User: The target is a bacterial protein containing a polymerase beta nucleotidyltransferase domain, and the binder is a nanobody, numbered sequentially along its chain.

Target: MVIADPHLDEIVRLLKGYEPERIILFGSRARGDADEYSDYDLIVIKRTERPFLERLRDMVPYLVAFGRTADILVYTPEEFEQMGEVGLGWMVRQEGVVLYERPQDGSAQVV

Starting nanobody: DVQLQASGGGSVQAGGSLRLSCVASQNLPSFAILGWYRQVPGSQRERVALIVLDEIHYAGSVEGRFTISRDNAKNSIYLQMNNLKPEDSAVYYCRASLFRAYWGQGTQVTVSS

A model of the two together, with the target as the first chain:
Amino acid sequence: MVIADPHLDEIVRLLKGYEPERIILFGSRARGDADEYSDYDLIVIKRTERPFLERLRDMVPYLVAFGRTADILVYTPEEFEQMGEVGLGWMVRQEGVVLYERPQDGSAQVV
Amino acid sequence: DVQLQASGGGSVQAGGSLRLSCVASQNLPSFAILGWYRQVPGSQRERVALIVLDEIHYAGSVEGRFTISRDNAKNSIYLQMNNLKPEDSAVYYCRASLFRAYWGQGTQVTVSS
Repeated sequence: MVIADPHLDEIVRLLKGYEPERIILFGSRARGDADEYSDYDLIVIKRTERPFLERLRDMVPYLVAFGRTADILVYTPEEFEQMGEVGLGWMVRQEGVVLYERPQDGSAQVV
Repeated sequence: DVQLQASGGGSVQAGGSLRLSCVASQNLPSFAILGWYRQVPGSQRERVALIVLDEIHYAGSVEGRFTISRDNAKNSIYLQMNNLKPEDSAVYYCRASLFRAYWGQGTQVTVSS
């Protein structure tokens, strides 16, 4: 279920330019206990060869363009799977709301 | 939890300078996203300055006049504000994000014409 919040629509639209596999909302806005000033906490799943710290730099234009406060963390699918079920991984698996998922390509994949 | 304590606000005449300080209760790792924001009554908090690793971004309205910096030894974040204008009057908040955001309590800056 998509949470009705126009700022979420805005950040998803911006982040689609990054061509992510998935965007996940977590934290107080995902739990439904946020107030007007609460941050938007986002996990972006992206297939990339760039190191984690470089991905933080890559998010600066999106943070700047977004009109509210946000935290955006970028993980590869493999990194996200390896988080396990403790800490951030547990939190996201329990309360995360998928805001966007890249449409599955029906084309066969070459092995 | 990280506690952030902001200070250094006050009243100045237009053209004056102030330096804001924000002390964290623990060490801020290099990946922490650091910033200063400001808010006038009835408005949303406006981003003034942002540090992401070695990248710094300023709002267009303060670029060239304000400088954000960090001092890891003192667990501190600073905002040097020069050539202040009446429109810079606001409550200034520091922010640090380490997988979640922590906010300072705010410090009032008032610039008289």

Where do they meet?

Advisor: The nanobody's CDR2 lies against a target helix bearing L53, L56, R57, V60 and V64. Its CDR3 and nearby framework face loops and strands carrying the acidic D39 and D71, along with T69 and L73. All structures and changes in binding here are computed, not measured.

User: Taking the starting nanobody as the baseline, would V52L make it better?

Advisor: Probably not; it looks worse. Binder V52, in CDR2, rests against target L56 and V60, and leucine touches the same pair. The contacts don't explain the loss, though the longer side chain may fit less comfortably.

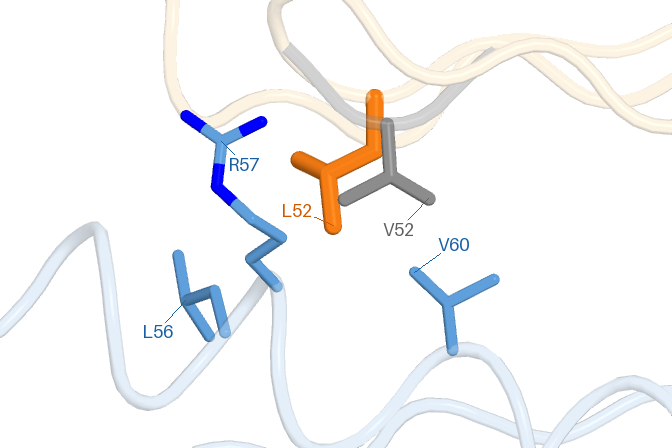
V52L near target L56, R57 and V60, with the old side chain gray, the new one orange and target residues blue. These views use one predicted model apiece and draw its polar contacts as dashes; only those that persist from model to model count as bonds in the text.

User: What would you expect from L53I, next door?

Advisor: Expect roughly unchanged binding. Leucine and isoleucine both lie against the target's own L53 and R57, so either hydrophobic shape seems to serve. The baseline keeps leucine.

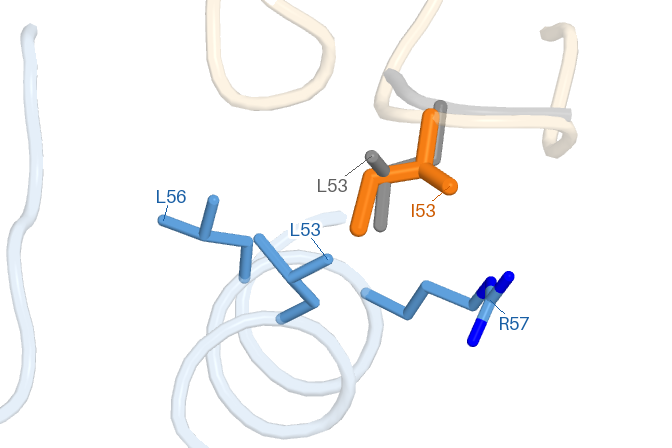
L53I with target L53, L56 and R57.

User: What is the expected affinity change for A101K, in CDR3?

Advisor: A large decrease. Alanine only grazes target D39 and D71. Lysine forms salt bridges with target D39 and D41, but binder F99 loses contact with target L73. The charges match, yet fitting in a long side chain may disturb the loop.

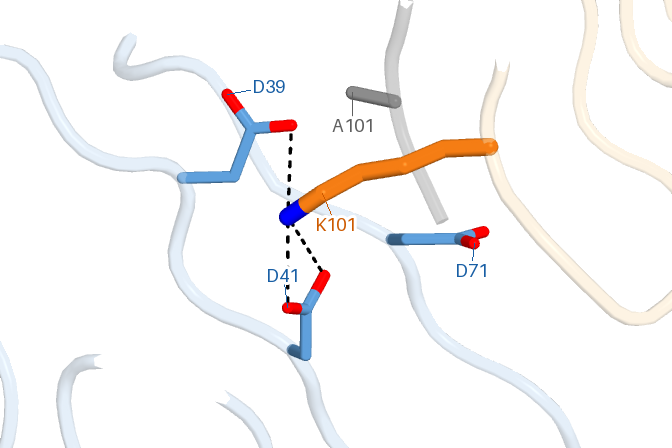
A101K with target D39, D41 and D71.

User: Is binding worse or better with A101G?

Advisor: Better, by prediction. Glycine's backbone hydrogen-bonds to target D71, perhaps because removing the methyl allows a closer approach. Binder R95 takes over from binder Y37 in touching target T69, and loses its hydrogen bond to the backbone of target A70. A101G joins the baseline.

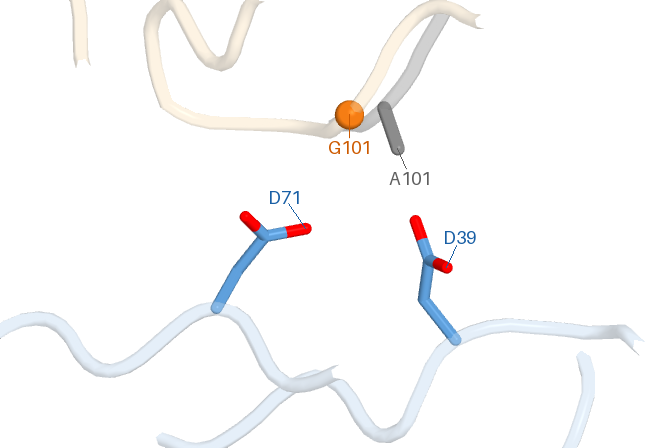
A101G with target D39 and D71.

User: Would E55D, in CDR2, improve the binder?

Advisor: Probably not; it looks unchanged. Both acids lie against target R57 and form a salt bridge with it, so shortening the side chain appears to matter little. E55 stays.

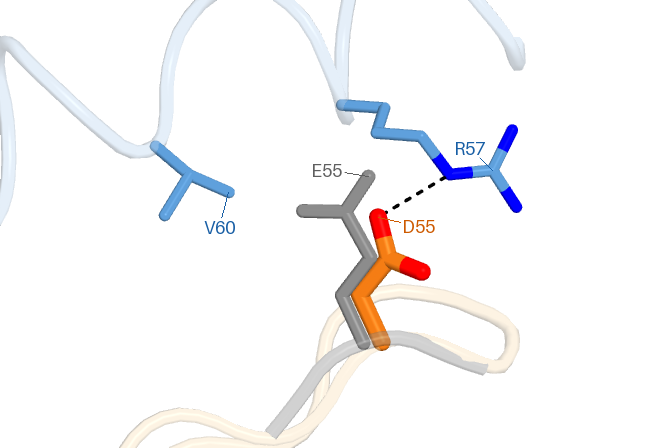
E55D with target R57 and V60.

User: What should happen with R95Y?

Advisor: Expect much weaker binding. Binder R95, in CDR3, forms salt bridges with target D39 and D71 and touches T69. With tyrosine, no reliable complex emerges, plausibly because the two acids lose their positive partner.

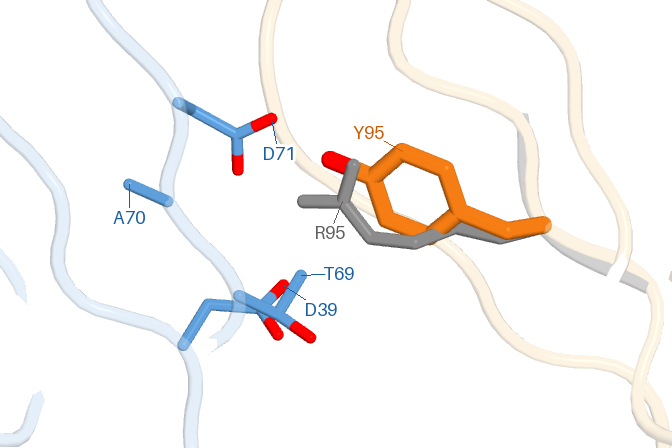
R95Y overlaid on the baseline pose, with target D39, T69, A70 and D71.

User: How is affinity expected to change with R95K?

Advisor: It rises. Lysine keeps both salt bridges while giving up arginine's contact with target T69. Binder Y37 returns to T69, and binder W103 settles against target D39. A slimmer cation may leave these framework residues more room. R95K is carried forward.

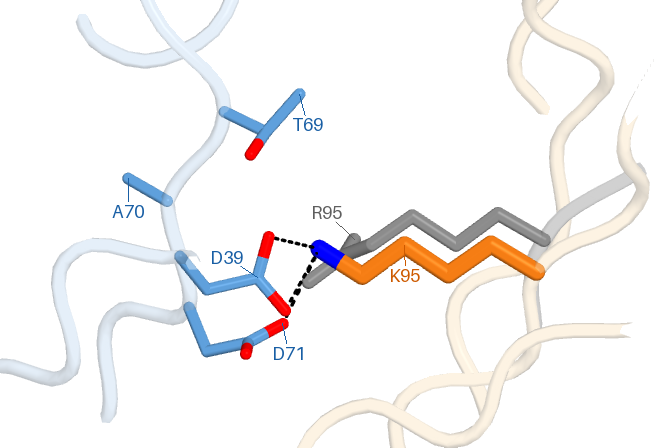
R95K with target D39, T69, A70 and D71.

User: Is V52A/F99L worse or better?

Advisor: Far worse, as modelled. Alanine gives up valine's packing on target L56 and V60, only brushing R57 and V60. In CDR3, leucine trades phenylalanine's packing on target L73 for glancing contacts with F26, L73 and Y75. Binder F31 gains contact with target F52 and L53, while binder Q44 loses a hydrogen bond to target R68. Both smaller side chains loosen hydrophobic contacts, so neither can be blamed alone.

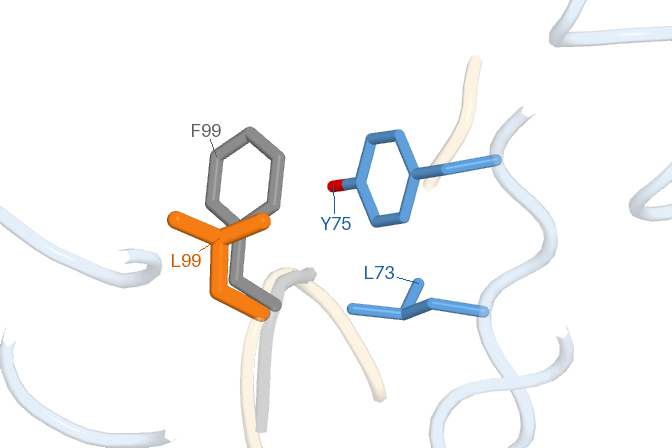
The F99L mutation of this candidate, with target L73 and Y75.

User: Would G101W help?

Advisor: Probably not; it looks far worse. Where glycine's backbone bonds to target D71, tryptophan yields no dependable pose. Its bulky rings likely cannot fit so close to the target.

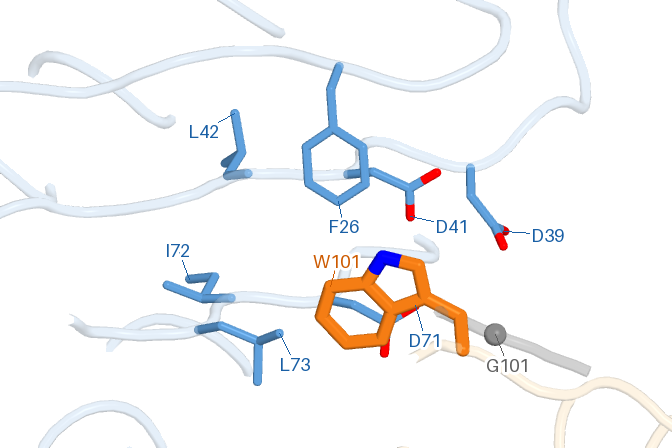
G101W with target F26, D39, D41, L42, D71, I72 and L73.

User: What would you expect from E55D on the present baseline?

Advisor: Expect about the same binding. Here glutamate only skims target R57 and V60, whereas aspartate forms a salt bridge with R57. That brings no clear benefit, perhaps because binder D54 already pairs with this arginine. The baseline stands.

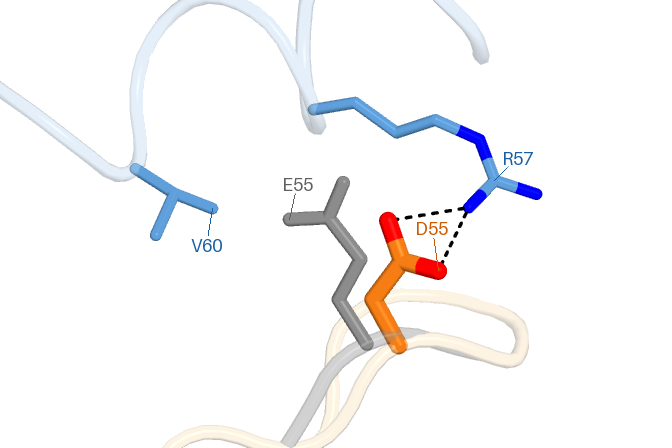
E55D on the A101G/R95K baseline, with target R57 and V60.

User: What affinity change is predicted for K95W?

Advisor: A steep drop. Tryptophan hydrogen-bonds to target D39 and touches A70, but both of lysine's salt bridges disappear, as does binder W103's contact with D39. A neutral hydrogen bond seems a poor substitute for charge here.

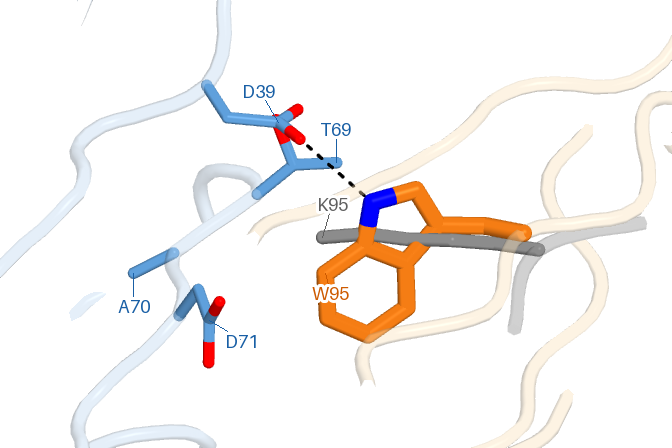
K95W with target D39, T69, A70 and D71.

User: Does binding get worse or better with E55D/F99Y?

Advisor: Better, the predictions say. Aspartate again pairs with target R57, which glutamate only skims. Tyrosine leaves phenylalanine's spot on target L73 to rest against L88 and M91, hydrophobic helix residues suited to an aromatic ring. Since E55D alone makes little difference on this baseline, F99Y probably drives the gain, though the two could cooperate. Both enter the baseline.

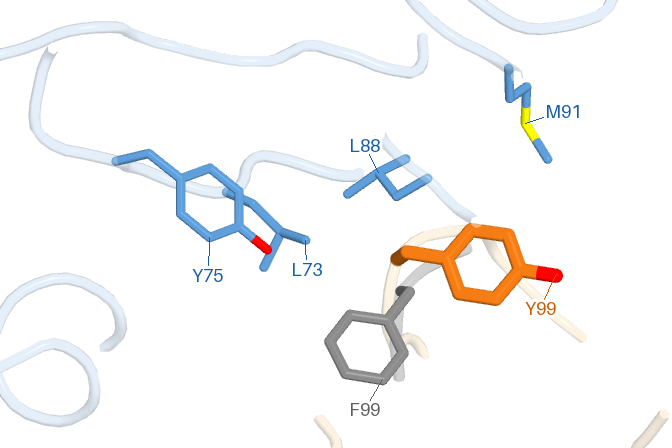
The F99Y mutation of this candidate, with target L73, Y75, L88 and M91.

User: Would V52I make a better binder?

Advisor: Probably not; it looks much worse. Isoleucine keeps valine's contacts with target L56 and V60, but binder H57 loses target V64, and binder K95 loses the hydrogen bond it makes in this baseline to the backbone of target A70. As with leucine, one extra carbon may be too much, here apparently shifting the binder.

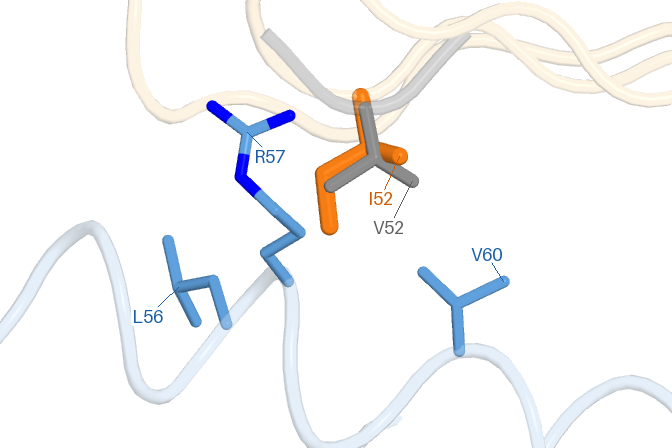
V52I with target L56, R57 and V60.

User: What would you expect of S97T/L98F, in CDR3?

Advisor: Expect far weaker binding. Threonine retains serine's hydrogen bond to target D71 and also presses against it. Leucine grazes target L73, while phenylalanine finds no lasting partner. Binder F31 gains target L53, and binder H57 loses target V64. Added bulk may unsettle the loop, but either mutation could be responsible.

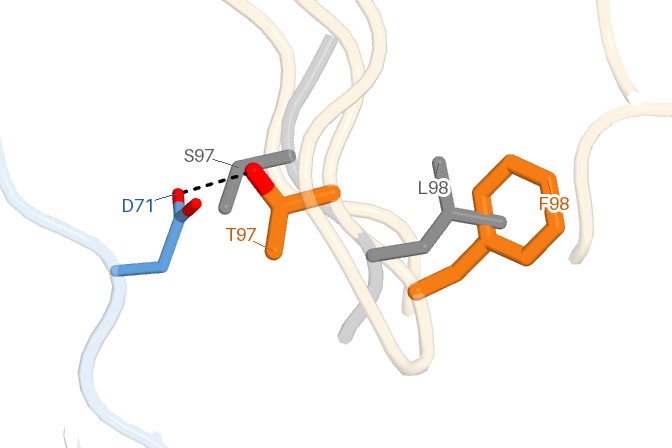
S97T/L98F with target D71.

User: What is the expected effect of G101F on affinity?

Advisor: A large decrease. No trustworthy pose replaces the one in which glycine's backbone bonds to target D71. Together with alanine, lysine and tryptophan, this suggests there is little room for any side chain.

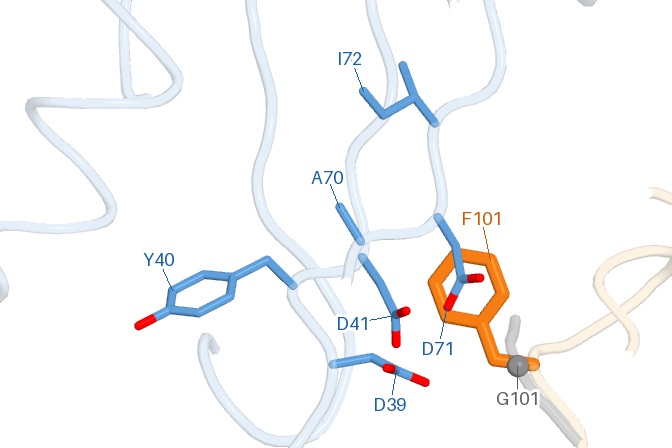
G101F overlaid on the baseline pose, with target D39, Y40, D41, A70, D71 and I72.

User: Is K95L worse or better?

Advisor: Much worse, by prediction, with no convincing bound arrangement. Lysine pairs with target D39 and D71 and hydrogen-bonds to the A70 backbone; leucine can do neither. That a smaller neutral residue fares badly too points to lost charge, beyond any problem of bulk.

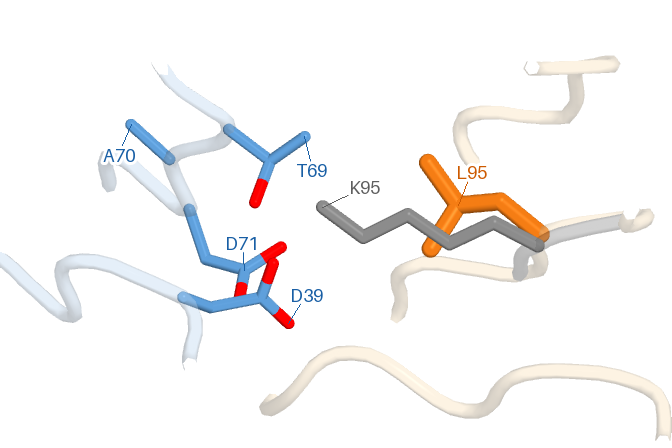
K95L overlaid on the baseline pose, with target D39, T69, A70 and D71.

User: Would S97D/L98P improve binding?

Advisor: Probably not; it looks far worse, and the binder's placement becomes uncertain. In the baseline, serine hydrogen-bonds to target D71 and leucine brushes L73. Aspartate could repel D71, and proline could distort CDR3, but their effects cannot be separated.

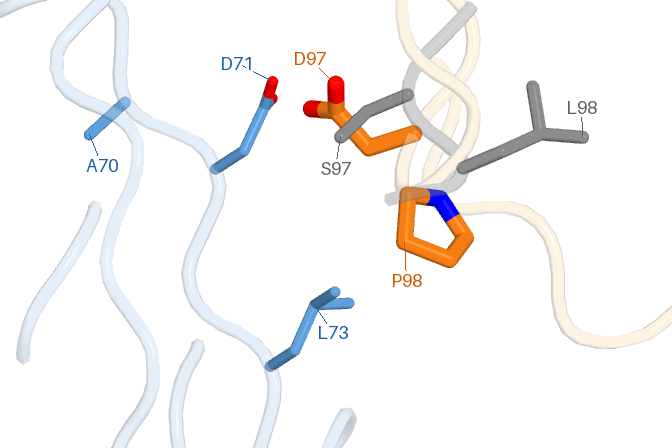
S97D/L98P with target A70, D71 and L73.

User: Which design comes out best overall?

Advisor: The E55D/R95K/F99Y/A101G nanobody, predicted to bind far better than the start, with a confidently modelled interface.

Its sequence: DVQLQASGGGSVQAGGSLRLSCVASQNLPSFAILGWYRQVPGSQRERVALIVLDDIHYAGSVEGRFTISRDNAKNSIYLQMNNLKPEDSAVYYCKASLYRGYWGQGTQVTVSS

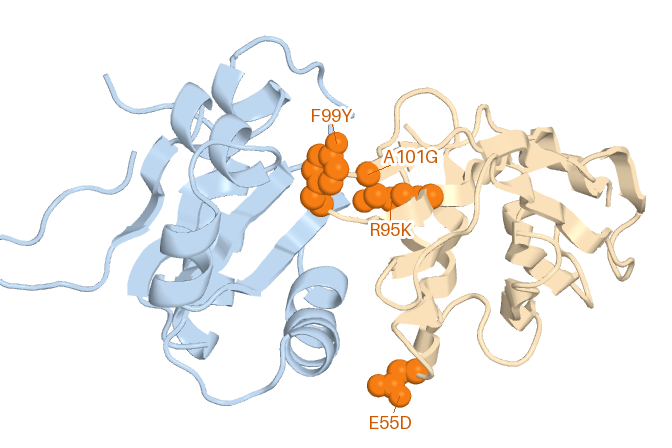
The whole final complex, with the target pale blue, the binder pale orange and side chains that differ from the start as orange spheres.

User: So what does this target want from a binder?

Advisor: At target D39 and D71, the predictions favor a positive charge at binder position 95, lysine over arginine, with glycine at 101 and serine at 97 hydrogen-bonding to D71. Tyrosine at 99 reaches target L88 and M91.

Along the helix, they favor valine at binder position 52 against target L56 and V60, leucine or isoleucine at 53, and either acid at 55, near target R57. Binder D54, H57 and framework Y37, Q44, R47 and W103 also make contacts, though no candidate varies them.

The predictions argue against neutral residues at 95, side chains at 101, even one offering salt bridges, and anything larger than valine at 52. Shrinking 52 and 99 together, or altering 97 and 98 together, also looks costly, though those positions' separate contributions remain unknown.